# Nanobody edits against an Enterobacteriaceae cytoplasmic protein

Target, a cytoplasmic protein from Enterobacteriaceae (possibly one domain of it): MVDNIEQQVYELVRPYAGTYLFNIKQVELTPEIDLDTDLSIDELEAEDLMNKFFEELNVERGNFRIETYFPNHPFSWHPFKKTEPVPVPDFTISMLIESAKAGKWLYD

Starting nanobody, numbered sequentially along the chain: QVQLVESGGGSVQPGESLRLSCQASGRLSDFLRVAWYRQAPGKQRELVARITRNEVIRYGDSAWGRFTISRDNTRNTVYLQMTSLNVEDTAVYYCNGVPPSSVDSGIKLEYWGRGTQVTVSS

The predicted pose of the binder on its target:
């Protein structure tokens, strides 16, 4: 049962795993994989993935917002100001697995 | 702490090429991800290309087989090689990077460069 849910999450994520032009290298999926920093998934792809995750695995969306993991950063920018870093929460496969086991999104 | 500095922008004619460079004050080989984004006047910021520490590469629609992202750890630089440029490629190009996160936080920090202007005009 647990392995089945975890496997379903991997199968859902696999089509969105990053590839590069002229170089097709499969990324091994593990619970520690971050959708952004390990798979290069962008906001639009992540939103599509998460819509399928909630729908196909029957997981309650709760308070999930894609903007939590892909914050808007308006480019109000002066040449003299140093750039402030933007805090971004981790967005991992383990978070999807645990939410699927719970039947609802567990993270804010 | 961490600074990202873009260079290589300029004015070119349609069909020409440019190579953008992004350098970091820290070690780029340790970054979880480095990316190029761009923003033209009146448009939303869009992804151009991303490369992870493990060489997982993603291109945005705008790169459409014309652009190549690469990393040279010896020079501590990430490049964006742009070819077959057209007027729609006119934008400020930004380097973006995520260094290794703190073990304690569950939060990573995303750093942005100041940008470099690319102008394509006849």
């Amino acid at each position: 049962m647990v392995d089945n849910i975890e496997q379903q999450v991997y199968e859902l994520v696999r089509p969105y795993a990053g590839t590069y032009l002229f170089n097709i290298k499969q990324v091994e999926l593990t619970p520690e994989i971050d959708l952004d920093t390990d798979l290069s998934i962008d906001e639009l792809e992540a939103e599509d993935l998460m819509n399928k995750f909630f729908e196909e695995l029957n997981v309650e969306r709760g308070n999930f917002r894609i903007e939590t993991y892909f914050p808007n950063h308006p480019f109000s920018w002066h040449p003299f100001k140093k750039t402030e870093p933007v805090p971004v929460p981790d967005f991992t496969i383990s978070m999807l697995i645990e939410s699927a086991k719970a039947g609802k999104w567990l993270y804010d | 702490q961490v600074q990202l500095v873009e260079s290589g922008g300029g004015s070119v004619q349609p069909g020409e090429s440019l190579r953008l460079s992004c350098q970091a004050s820290g070690r780029l080989s340790d970054f979880l991800r480095v990316a190029w984004y761009r923003q033209a006047p009146g448009k939303q910021r869009e992804l151009v290309a991303r490369i992870t520490r493990n060489e997982v590469i993603r291109y945005g629609d705008s790169a459409w087989g014309r652009f190549t992202i690469s990393r040279d750890n010896t020079r501590n630089t990430v490049y964006l090689q742009m070819t077959s440029l057209n007027v729609e490629d006119t934008a400020v190009y930004y380097c973006n990077g995520v260094p290794p996160s703190s073990v304690d936080s569950g939060i990573k920090l995303e750093y942005w460069g100041r940008g470099t202007q690319v102008t394509v005009s006849s």

All structures and binding effects here are model predictions, and experiments might show otherwise.

## The CDR2 and CDR3 contacts

The predicted verdict on binder edits I57V, R58Q and I107D is greatly reduced binding. In the starting design, R58 forms a salt bridge with target E45, I107 lies against target P87, V88 and P89, and I57 only grazes target Y20. The variant cannot be placed reliably. Removing a charge pair and putting an acid on a nonpolar patch are both plausible costs. The starting design remains the incumbent.

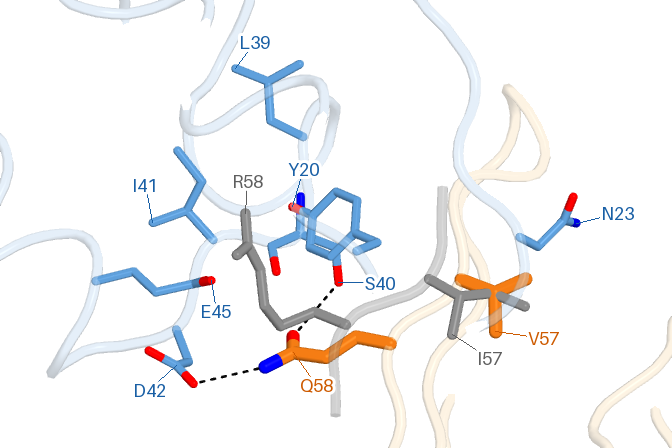
R58Q and I57V near target Y20, S40 and E45, with old side chains gray, new ones orange and target residues blue. These views use one predicted model apiece and draw its polar contacts as dashes; the discussion ignores those that don't recur across predictions.

The T52K, I107L and K108R variant shows much poorer predicted binding. The incumbent's K108 pairs with target D34 and D90, while T52 skims target T37, D38 and S40. Arginine keeps the charge and leucine stays nonpolar, so shape or crowding by the longer K52 may be the problem, but there is no dependable pose to check.

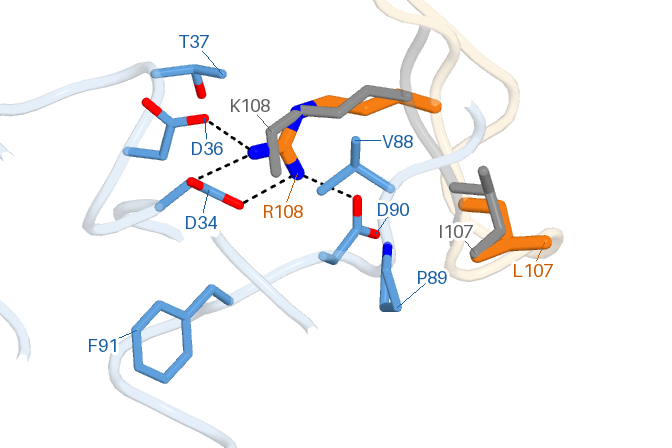
K108R and I107L near target D34, T37, V88 and D90.

What L32I, I57L and E110W do to modelled binding is essentially nothing. I32 keeps leucine's contact with target T37, and L57 reaches target L21. W110 retains the backbone hydrogen bond to target V86 and extends to target F70 and P71. The added contacts bring no net benefit, and the edits are not kept.

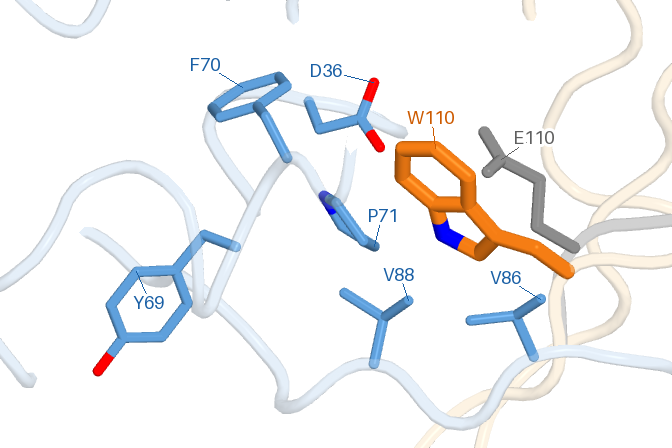
E110W among target F70, P71, V86 and V88.

When I57V, S105P and E110M are introduced, predicted binding improves. V57 rests against target L21 and makes a backbone hydrogen bond with target T19, while binder E55 gains one with L21. M110 keeps glutamate's contacts with target V86 and V88 and adds target P71. Position 105 has no steady contact before or after. Valine may favor backbone pairing, and methionine plausibly suits the nonpolar patch better than an acid, though neither is tested alone. This variant becomes the incumbent.

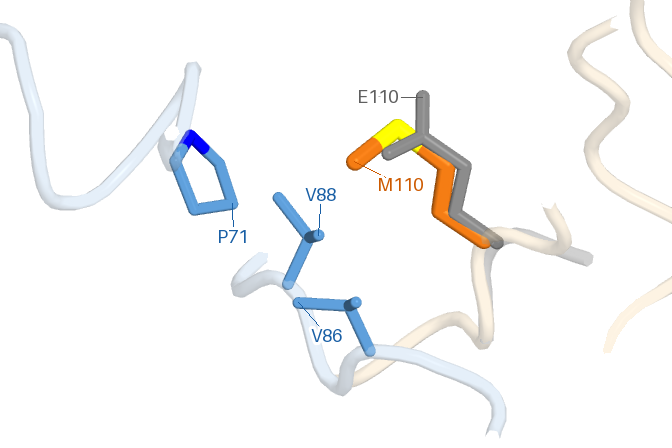
E110M beside target P71, V86 and V88.

## Around the target's 85–90 stretch

L32I, I107F and Y111W yield a binder predicted to grip the target far less firmly than the incumbent. The new side chains keep their target partners: T37 for I32, P87 through P89 for F107, and P85 for W111. Elsewhere, binder E55 loses its backbone bond to target L21, and binder T52 leaves target S40. The bulkier CDR3 may disturb the seating of CDR2.

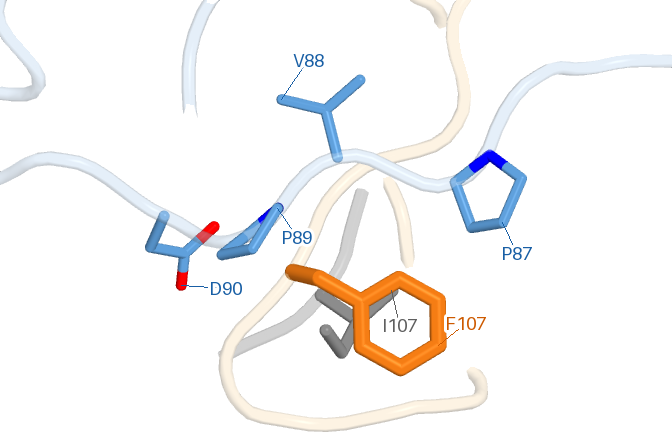
I107F alongside target P87, V88, P89 and D90.

For G106Y and K108W, the computed verdict is sharply reduced binding. In the incumbent, G106 and K108 pair their backbones with target D90 and V88, and the lysine bridges target D34 and D90. The variant adopts a different pose, with Y106 just brushing target K81 and T83, and W108 target N72. Tryptophan cannot replace lysine's charge, and the large rings may also obstruct backbone pairing.

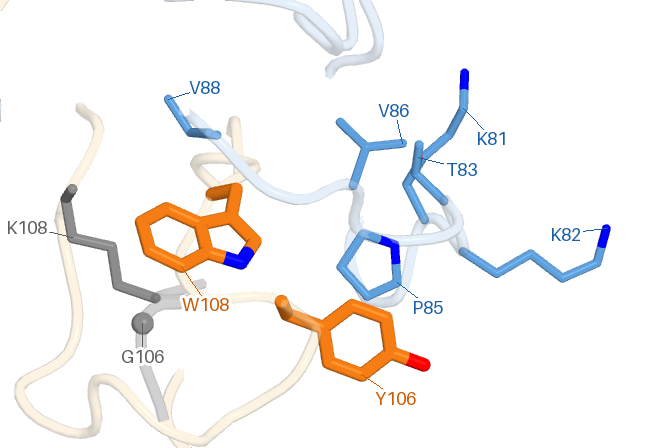
K108W and G106Y near target K81, T83 and V88, with the old binder laid onto the new pose.

## Around target T37, S40 and E45

The L32I, R58Y and G106R variant shows far poorer binding in the model. No reliable pose emerges. Tyrosine cannot reproduce the salt bridge from R58 to target E45, and arginine adds bulk where G106 meets the backbone of target D90. Either could matter, as could the altered branching beside target T37.

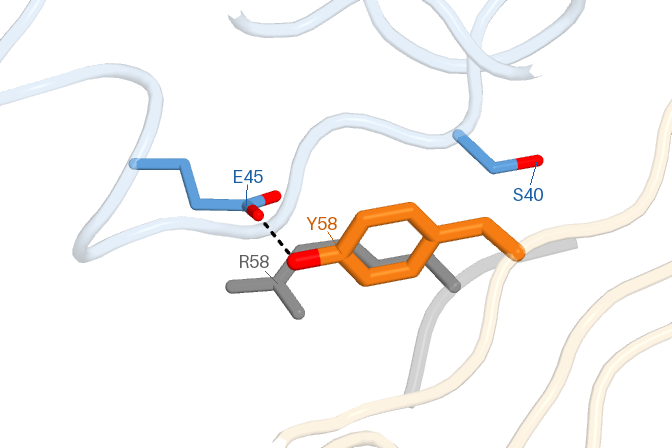
R58Y near target S40 and E45.

What R50I, N54S and V56I do to predicted binding is reduce it severely. The incumbent's R50 forms salt bridges with target D36 and D42, and V56 nestles among target G18, T19, Y20, V27 and L39. The variant docks differently, with I56 against target L44, E47 and D48, S54 hydrogen bonded to D48, and I50 hardly engaged. Losing the arginine or overfilling the valine's site may dislodge CDR2.

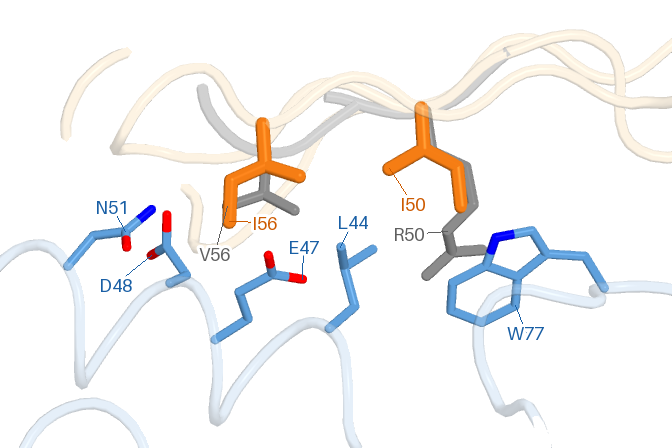
V56I and R50I near target L44, E47 and D48, with the old binder laid onto the new pose.

When L32Y and V56R enter the incumbent, computed binding declines. Y32 still meets target T37. R56 leaves the valine's niche, bonding to the backbone of target L39 and S40 and pairing with target E45. The pose shifts, and binder E55 loses its bond to target L21. The new salt bridge apparently does not repay the lost fit.

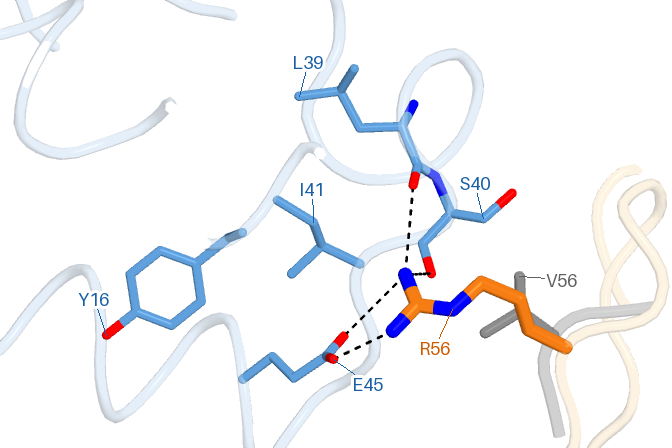
V56R near target L39, S40 and E45, with the old binder laid onto the new pose.

R58T, V98D and G106D yield a binder expected to hold the target much less firmly. The edits remove the arginine paired with target E45 and put acids where V98 meets target T37 and G106 meets target D90. Repulsion from this acidic surface is a reasonable inference, although the variant has no trustworthy pose.

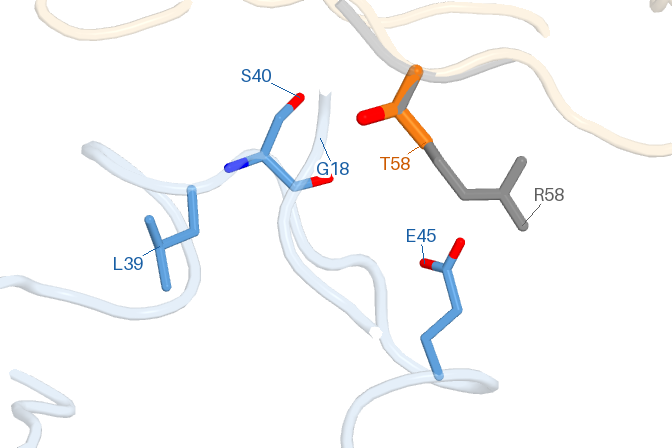
R58T near target S40 and E45, with the variant laid onto the earlier design's pose.

## The middle of CDR3

The modelled verdict on P99R and D104R is improved binding. Neither original residue contacts the target steadily. Afterwards R99 still does not, and R104 only grazes target P87, so direct contacts do not explain the gain. A more positive loop may suit the acidic target, or its shape may change. Both edits pass into the incumbent.

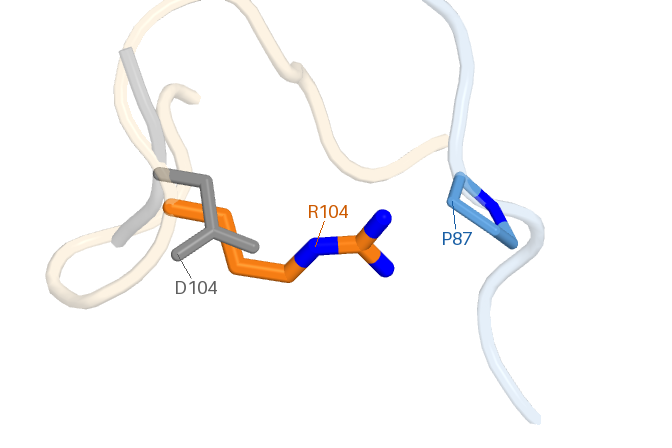
D104R beside target P87.

## The target's 18–21 loop and S40

The E55Y, V56H and V57H variant shows poorer predicted binding. Y55 and H57 make no lasting contact, giving up the backbone bonds to target L21 and T19. Of the valine's many neighbors, H56 retains only target Y20. The larger rings probably keep CDR2 from lying close along this loop.

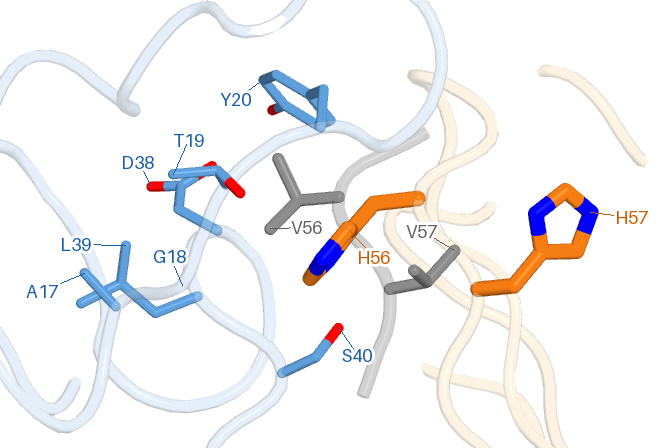
V56H and V57H near target G18, T19, Y20 and S40.

The computed effect of R50H, V56S and V98I is to reduce binding. H50 stays against target S40 but loses the salt bridge to target D36. S56 gives up the valine's packing and merely skims S40, while I98 still meets target T37. The backbone bonds to target T19 and L21 also disappear. Serine may be too small and polar for the niche, and histidine is a short, mostly neutral substitute for arginine.

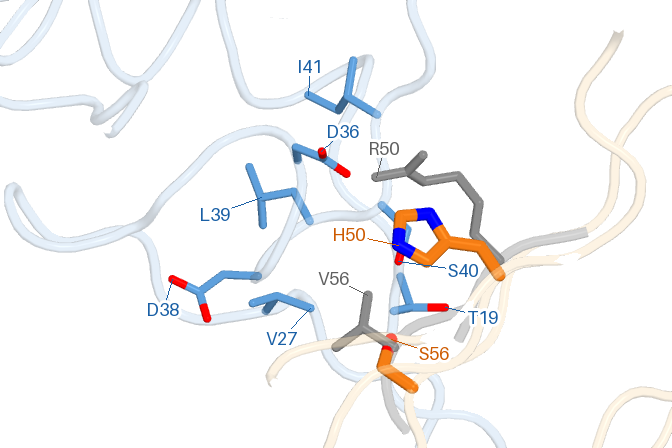
V56S and R50H near target T19, V27, D36 and S40.

## Target T37 and the CDR3 strand

When T52V and G106E are introduced, predicted binding falls steeply. Threonine's contact with target S40 gives way to valine contacts with target T37 and D38. E106 keeps the backbone bond to target D90, but binder L47 and R50 no longer lie against target D42. An acid beside D90 or the missing threonine hydroxyl could be responsible, and a new salt bridge from binder R53 to target D38 does not compensate.

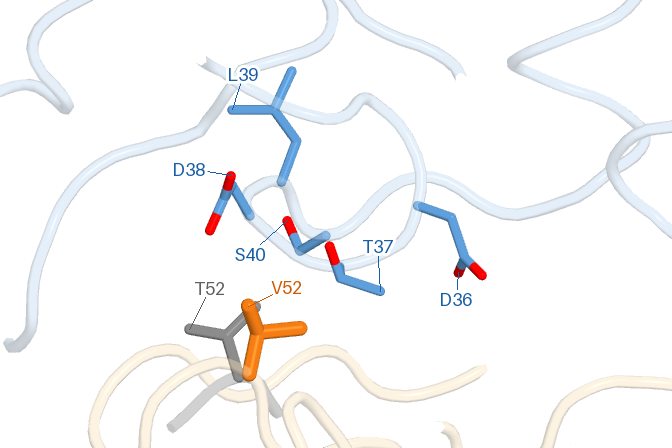
T52V beside target T37, D38 and S40.

L32M, V98M and G106L yield a binder modelled to grip less firmly than the incumbent. Both methionines keep contact with target T37, M98 adds target V88, and L106 preserves the backbone bond to target D90. However, binder K108 loses its salt bridge to D90 and its hydrogen bond to target P89, suggesting that added bulk displaces the lysine.

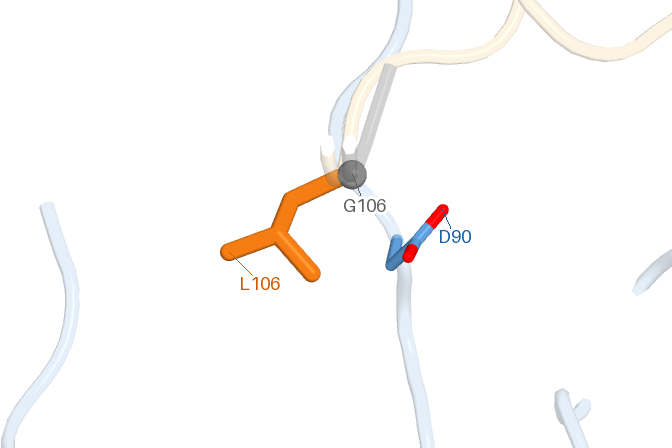
G106L beside target D90.

The predicted verdict on V57I and M110A is reduced binding. Restoring isoleucine undoes the CDR2 backbone bonds to target T19 and L21. A110 keeps its backbone bond to target V86 but is too short to cover target P71, V86 and V88. This supports the earlier reading of V57 and M110 without separating their contributions.

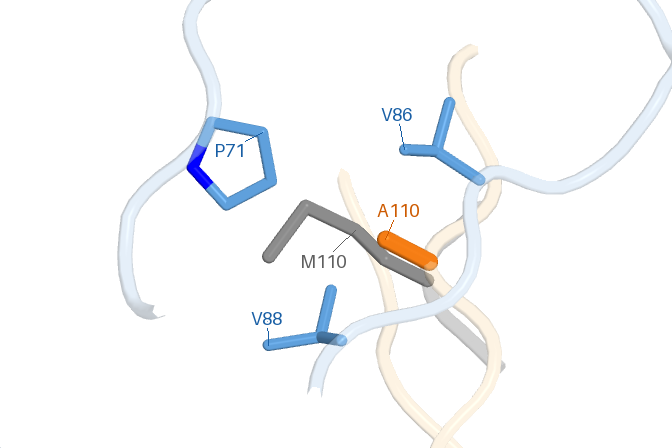
M110A near target P71, V86 and V88.

## CDR1 and the rim of the interface

The L32F, N54I and I107F variant shows much poorer computed binding. F32 stays on target T37, I54 loses a faint contact with target Y20, and F107 adds target V88 to P87 and P89. Meanwhile binder R33 loses its packing against T37, as do binder L47 and R50 against target D42. The rings may fit locally at the expense of the wider interface.

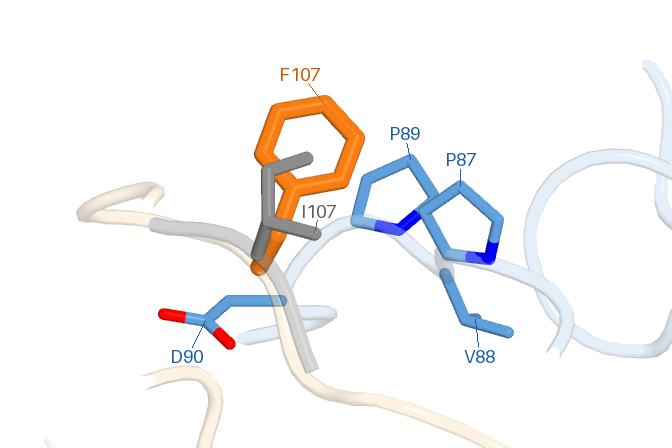
I107F against target P87, V88 and P89.

What F31I, S101D and S102P do to predicted binding is improve it. None of these positions has a steady target contact before or after, though binder R58 gains a hydrogen bond to the backbone of target S40. The contacts explain little, and an effect on loop shape, perhaps stiffening by proline, is only a possibility. All three edits are kept.

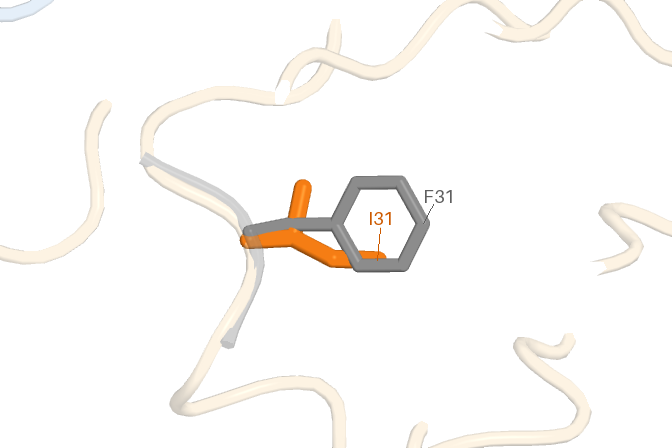
F31I, with no target residue close enough to be drawn.

## The whole interface

The best design overall carries F31I, I57V, P99R, S101D, S102P, D104R, S105P and E110M. It has a confidently modelled interface and is predicted to bind far better than the start.

Final sequence: QVQLVESGGGSVQPGESLRLSCQASGRLSDILRVAWYRQAPGKQRELVARITRNEVVRYGDSAWGRFTISRDNTRNTVYLQMTSLNVEDTAVYYCNGVRPDPVRPGIKLMYWGRGTQVTVSS

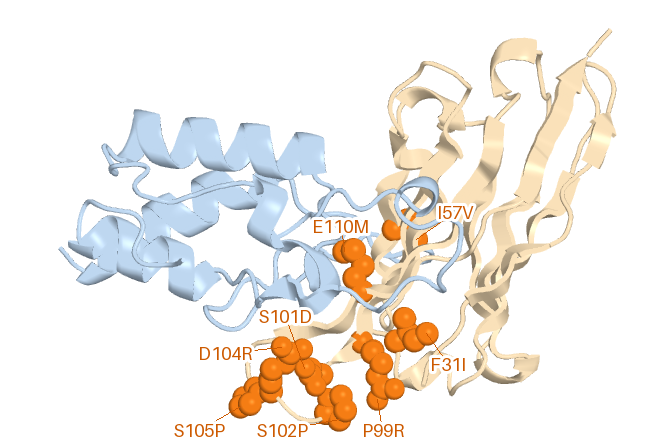
The final complex, with the target pale blue, the binder pale orange and side chains that differ from the start as orange spheres.

The predictions favor positive binder side chains facing the target's acids: R33 at D36, R50 at D36 and D42, R58 at E45, and K108 at D34 and D90. They also favor close backbone pairing, from binder E55 and V57 to target L21 and T19, and from binder G106, K108 and M110 to target D90, V88 and V86.

Nonpolar sites appear to want moderate size: valines at binder positions 56 and 57, isoleucine at 107 and methionine at 110. The outlying CDR3 positions edited between 99 and 105 seem to offer room for tuning charge and shape.

Because the edits come in groups, these preferences are inferences. On that basis, the predictions favor avoiding any replacement of binder G106, the loss of R50, R58 or K108, aromatic bulk at 56, 57 or 107, and new acids directly against the target's acidic surface.